User: My target is a response regulatory domain-containing protein from the Patescibacteria group, and my binder is a nanobody.

Target: MPEKKTVLVIEDEPSLQEALKLKLGKAGVEVFTASSGEEALEVLKTLRPTLVSLDLLLPKINGLEVLRQIRQNPETANLPVIVVSVSGGNEKLRQAFSFNVVDYIIKSEYTIEEIVKKLKEVLKNL

Starting nanobody: QVQLVESGGGLVQAGGSLRLSCAASGFTSPIFNMYWYRQAPGKEREWVAAISASEGRTEYADSVKGRFTISRDNAKNTVYLQMNSLKPEDTAVYYCYVISGDGYWGQGTQVTVSA

Computed backbone of the complex, before any changes:
């Protein structure tokens, strides 16, 4: 049997989070959500998703710190992470690359349908 | 089966240039970021450069910025690292790397820069 693909969506904007969950769910993807970095790290104590979709702009701890902790934990060090964020700024982009992200998507350059399509394409190749 | 094979390393004098290649197979390389890392003797492996899947954006470690250029040829599934103005501290084994499910490393290619 093919394994069920799962995504953890780490996004604090409720409308985008819900839209991603709905559209990916229609494609047969099981979607988990976290609205903060701390919630995301708590979920990752037990969940091993196929892919993490990470917004760098999060309340409390920022997404780069979440990414750092994912990479430093041996059990999640190679977990595929795709960044989906409103701003790249050169330093944030460089730091995300240094943590081996699958891709970096700047939200303003894509429609939500295009973002979902990219997520599904990545999942298909994982 | 993801395979990454680096080539192009060698011995070069300081100030010289080398071009490394990483031939990739077993995954759809245009949809994943590709990375170069290096490991000097007695040191941990460190990130050198990245090229994004989306938009072909490139980024570099501060120690190589302005001297190294990463590029890719999607028709050949190959990533390149052009290394100019080489310094003895660039001496290392250079690895290419991709996360496509698990993380996959090439076997590495030795670069030695003599004073």
């Amino acid at each position: 049997m093919p394994e069920k693909k799962t995504v953890l969506v780490i996004e604090d904007e409720p409308s985008l989070q819900e839209a991603l969950k709905l559209k990916l769910g229609k494609a047969g993807v099981e979607v988990f959500t976290a609205s903060s970095g701390e919630e995301a790290l708590e979920v990752l104590k037990t969940l091993r998703p196929t892919l993490v979709s990470l917004d760098l702009l999060l309340p409390k701890i920022n997404g780069l710190e979440v990414l750092r902790q994912i990479r430093q934990n041996p059990e999640t060090a190679n977990l595929p992470v795709i960044v989906v964020s409103v701003s790249g700024g050169n330093e944030k982009l460089r730091q995300a690359f240094s943590f081996n992200v699958v891709d970096y998507i700047i939200k303003s350059e894509y429609t939500i349908e295009e973002i979902v399509k990219k997520l599904k394409e990545v999942l298909k190749n994982l | 089966q993801v395979q990454l094979v680096e080539s192009g390393g060698g011995l070069v004098q300081a100030g010289g240039s080398l071009r490394l290649s990483c031939a990739a197979s077993g995954f759809t390389s245009p949809i994943f970021n590709m990375y170069w890392y290096r490991q000097a003797p007695g040191k941990e492996r460190e990130w050198v450069a990245a090229i994004s899947a989306s938009e072909g954006r490139t980024e570099y470690a501060d120690s190589v910025k302005g001297r190294f250029t990463i590029s890719r040829d999607n028709a050949k599934n190959t990533v390149y690292l052009q290394m100019n103005s080489l310094k003895p501290e660039d001496t290392a084994v250079y690895y290419c790397y991709v996360i496509s499910g698990d993380g996959y490393w090439g076997q590495g290619t030795q670069v030695t820069v003599s004073a």

How does it sit?

Expert: All structures and binding effects here are model predictions, with no experiment behind them. Numbering runs sequentially along each chain, not by an antibody scheme.

Binder N33, Y35, A50, S52 and E59 surround target F97, while binder Y35, Y37, Y97 and I99 meet target N100. CDR1 pairs backbones with target V102 and reaches target N125. CDR2 hydrogen-bonds to target D103, Y110 and K118.

User: What do A53→V in CDR2 and G101→W in CDR3 do together?

Expert: Computed binding goes up, and this variant becomes the parent. G101 only grazes the target, whereas W101 lies against target R48, T76, L79 and P80 and hydrogen-bonds to the P49 backbone. Binder position 53 loosens its contact with target D103, and binder S54 loses its bond to target K118. The tryptophan plausibly drives the gain, but neither swap is tested alone.

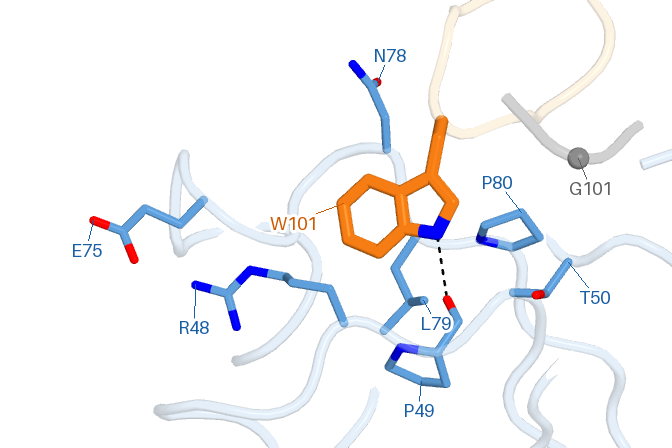
G101→W near target R48, P49, L79 and P80, with the old side chain gray, the new one orange and target residues blue. Dashes in these pictures mark polar contacts in a single prediction; the description keeps to bonds found in a majority of the models.

User: And N33→R in CDR1?

Expert: The predicted effect is strongly negative, so the parent stays. N33 hydrogen-bonds to the backbone of target V101 and V102, while the arginine variant has no reliable placement. A long, charged side chain probably cannot fit where the chains run so close.

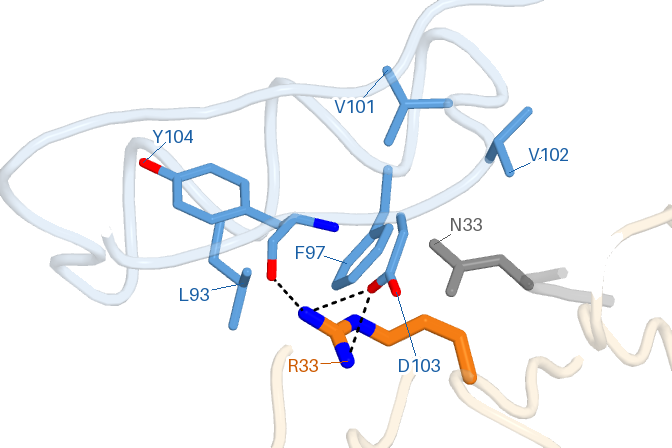
N33→R beside target F97, V101, V102 and D103.

User: What about W101→V?

Expert: Computed binding goes down sharply, and W101 is kept. No convincing complex emerges. Valine presumably cannot span the patch around target P80, and it has no side-chain donor for the target P49 backbone.

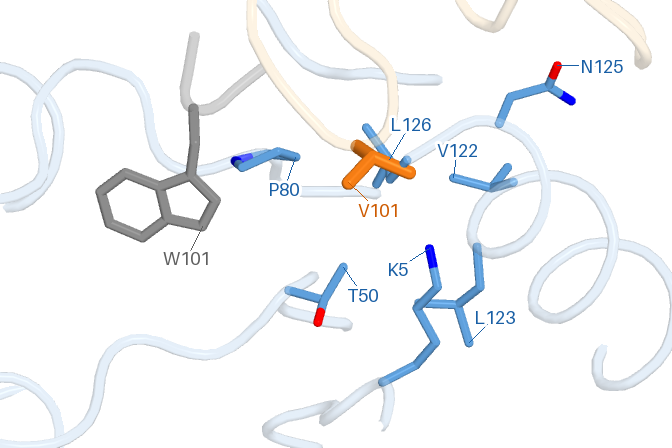
W101→V with target T50, P80 and L126.

User: How does Y35→W in CDR1 fare?

Expert: It has a large negative predicted effect and is dropped. Y35 rests against target F97 and N100 and hydrogen-bonds to the backbone of target F97 and V101. With tryptophan the docking is uncertain, perhaps because the hydroxyl is gone and the ring is too broad.

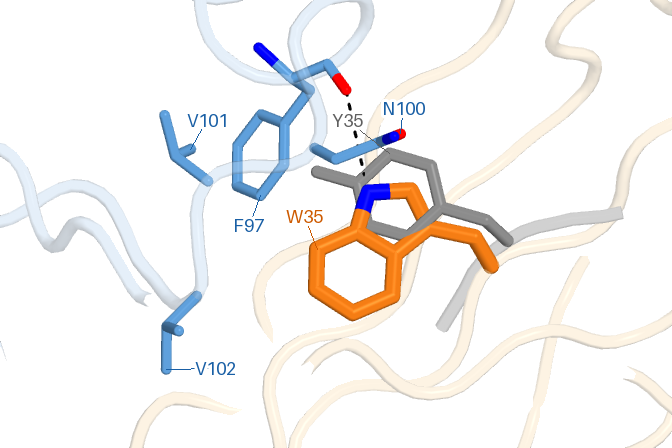
Y35→W among target F97, N100, V101 and V102.

User: Suppose the swap is W101→Y.

Expert: Computed binding goes far down, leaving the parent in place. The tryptophan's hold on target R48, T76, L79 and P80 gives way to no dependable pose. An aromatic ring alone seems insufficient, so the indole's shape and NH may matter. Glycine does dock in the starting design, however, so lost contacts are not the whole explanation.

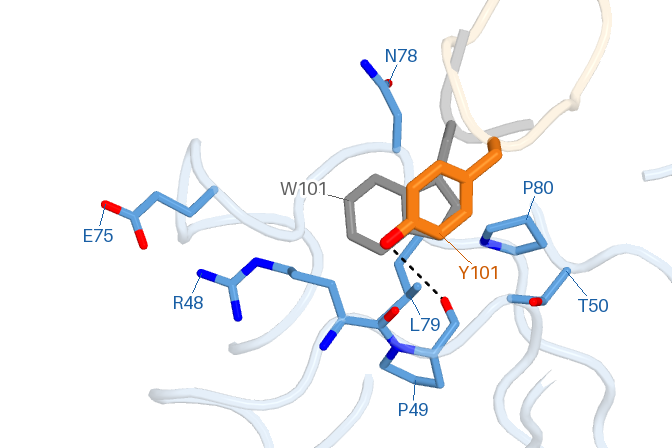
W101→Y near target R48, P49, L79 and P80.

User: What happens with F32→L and N33→Y together?

Expert: The predicted effect is heavily negative, and neither is retained. In the parent, F32 touches target V102, V122, N125 and L126, and N33 lies against target V102. The variant cannot be placed with confidence. Crowding by tyrosine would echo the arginine result, but the leucine may contribute too.

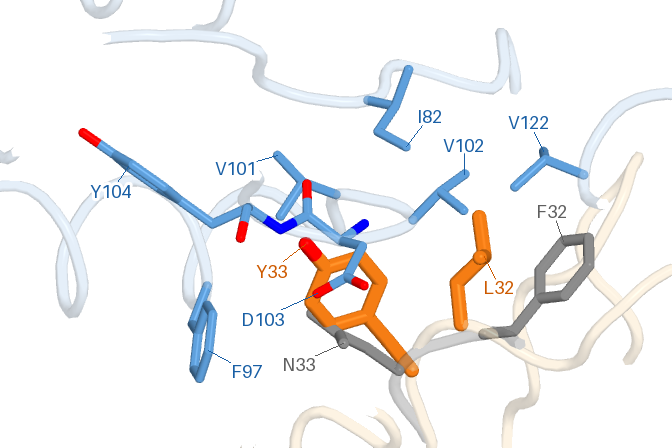
F32→L and N33→Y with target F97, V102, D103 and V122.

User: And Y97→S in CDR3?

Expert: Computed binding goes down steeply, so the tyrosine stays. Binder Y97 leans on target N100, and the serine variant finds no settled position. Serine keeps a hydroxyl but probably lacks the reach to replace the ring.

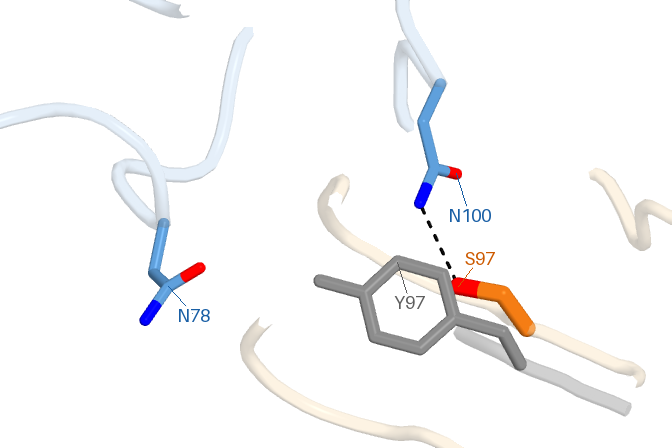
Y97→S beside target N78 and N100.

User: What does Y97→N give?

Expert: Another strongly negative predicted effect, with the parent unchanged. An amide could in principle hydrogen-bond to target N100, yet no trustworthy pose results. This suggests that the site needs the tyrosine's broad surface more than polarity alone.

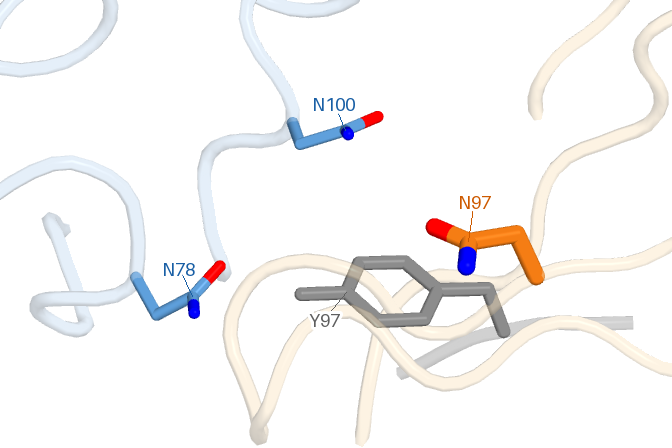
Y97→N near target N78 and N100.

User: How about N33→V?

Expert: Computed binding goes up greatly, making this the new parent. V33 gives up the hydrogen bond to target V101 but keeps the backbone pairing with target V102, and it nestles against target F97, V102 and D103. A compact, branched hydrophobic residue favors an extended backbone and probably suits this tight spot beside an aromatic ring. CDR1 also shifts: binder S29 and I31 gain contacts, while F32 leaves target V102, N125 and L126.

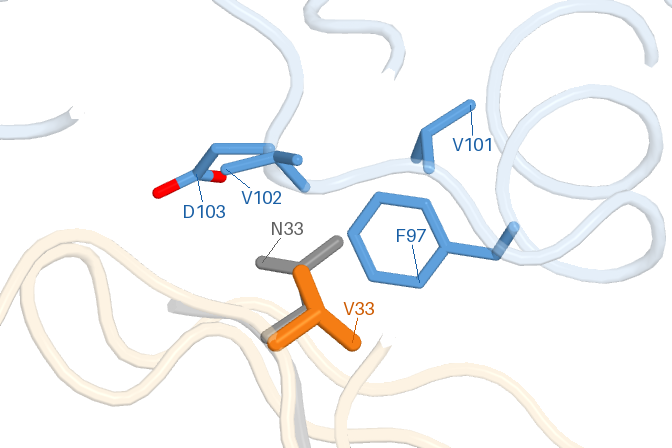
N33→V among target F97, V101, V102 and D103.

User: What if E55→T in CDR2 comes with W101→G?

Expert: The pair's predicted effect is very negative, and both are discarded. E55 hydrogen-bonds to target Y110 and forms a salt bridge with target K118, while W101 covers the patch around target P80. The variant lacks both the charge and the ring and has no credible pose, so the two losses cannot be separated.

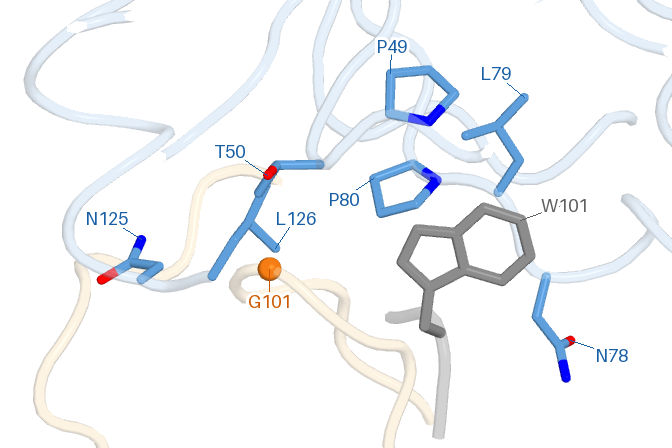
W101→G with target P49, N78, L79 and P80.

User: And Y97→R?

Expert: Computed binding goes down a long way, so Y97 remains. The docking becomes unreliable once arginine replaces the ring on target N100. Arginine has ample length, so together with serine and asparagine it points to a need for aromatic shape.

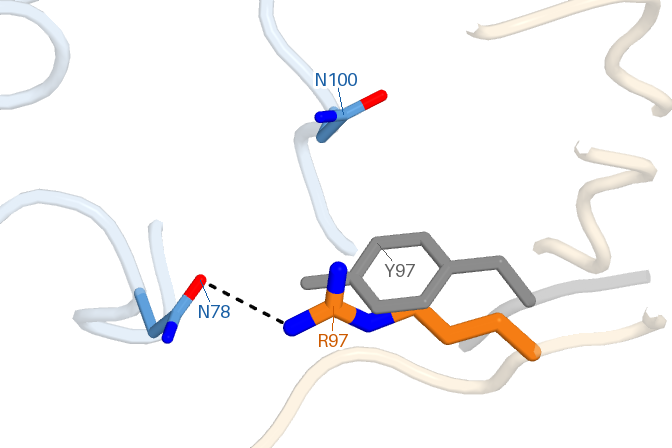
Y97→R next to target N78 and N100.

User: What does S54→L do in CDR2?

Expert: The predicted effect is positive, and this variant takes over as parent. S54 hydrogen-bonds to target D103. L54 bonds to that residue through its backbone and presses against both D103 and target K118, likely using the lysine's hydrocarbon stem. Meanwhile binder F27 and T28 release target N125, binder S29 takes it up, and binder F32 gains target E121 and V122.

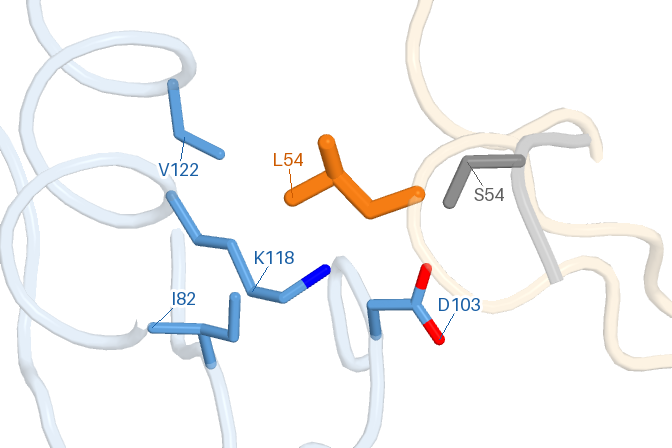
S54→L near target I82, D103, K118 and V122.

User: And L54→F?

Expert: Computed binding goes down markedly, and leucine is kept. F54 preserves the leucine's contacts and adds target I105 and V122, so its own contacts do not explain the result. Elsewhere, binder S52 loses its hydrogen bond to target D103 and CDR1 rearranges around target N125, which may mean that the larger ring displaces its neighbors.

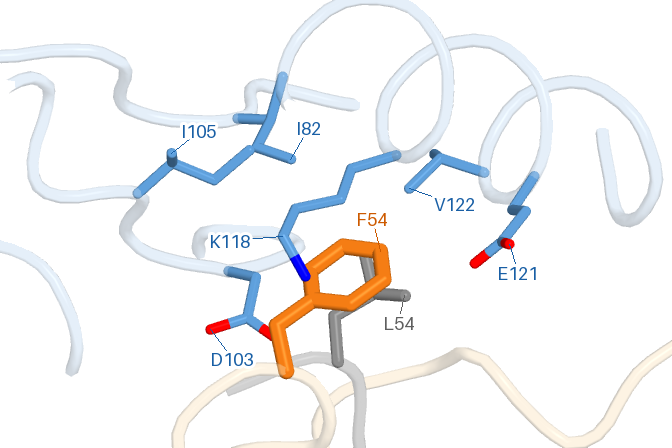
L54→F among target D103, I105, K118 and V122.

User: How does W101→Y behave in this parent?

Expert: Its predicted effect is again strongly negative, so W101 stays. The tryptophan still bonds to the target P49 backbone and touches target R48, T76, L79 and P80, whereas tyrosine yields no reliable complex. V33 and L54 apparently cannot compensate.

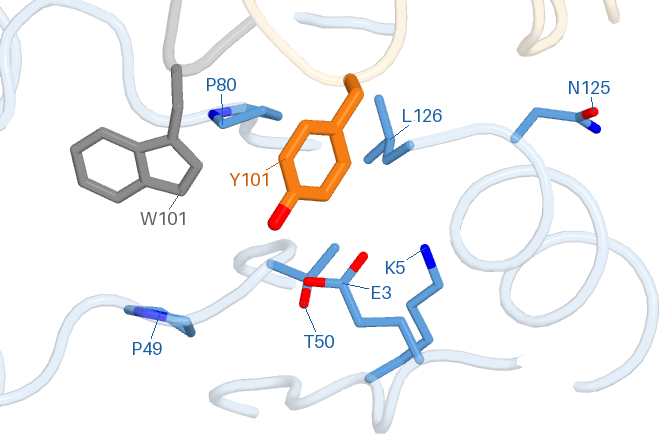
W101→Y with target P49, T50, P80 and L126.

User: What about E59→R in CDR2?

Expert: Computed binding goes down substantially, and the parent stands. E59 lies along target L93, R94 and F97, and the variant has no secure placement. Putting a positive charge beside target R94 is a plausible cause, though the added bulk could also matter.

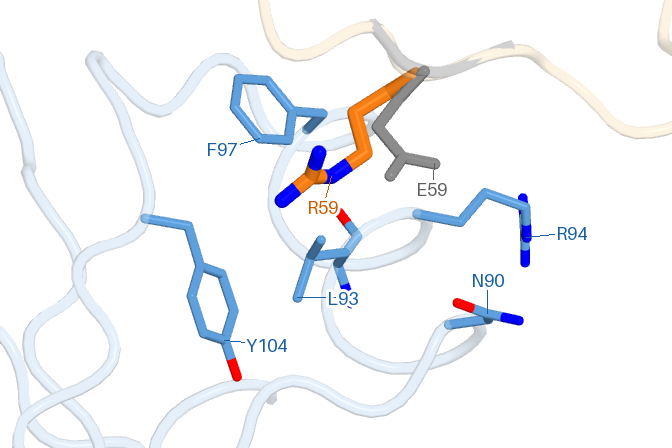
E59→R beside target L93, R94 and F97.

User: Which design comes out best overall?

Expert: The one carrying N33→V, A53→V, S54→L and G101→W. Its interface is confidently modelled, and its computed binding is far above that of the start.

Final nanobody: QVQLVESGGGLVQAGGSLRLSCAASGFTSPIFVMYWYRQAPGKEREWVAAISVLEGRTEYADSVKGRFTISRDNAKNTVYLQMNSLKPEDTAVYYCYVISWDGYWGQGTQVTVSA

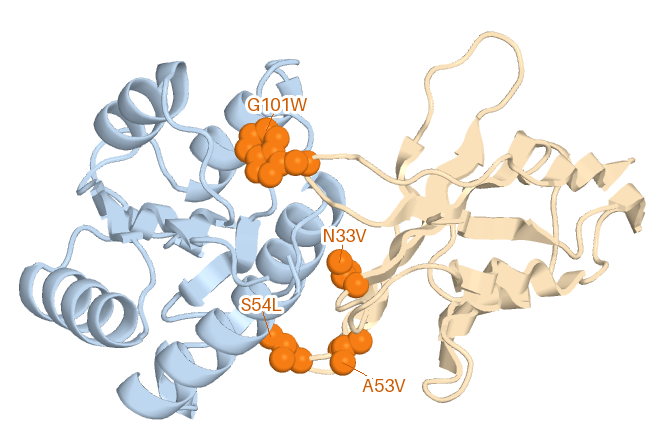
The final complex, with the target pale blue, the binder pale orange and side chains that differ from the start as orange spheres.

User: So what does this target want from a binder?

Expert: The predictions favor a close fit around target F97, N100 and V102, with a compact hydrophobic valine at binder position 33 and tyrosines at 35 and 97, the latter ending up hydrogen-bonded to target N78. They favor tryptophan at binder 101 for the patch around target P49 and P80, and a medium-sized leucine at binder 54 against target D103 and K118. Glutamate suits binder 59, beside target R94. Binder V53 and E55 are retained, but their separate contributions are unknown.

They disfavor long or bulky residues at binder 33, larger rings at 35 or 54, nonaromatic polar residues at 97, smaller substitutes for W101 and arginine at 59. Extra contacts appear to help only when the side chain also fits the space.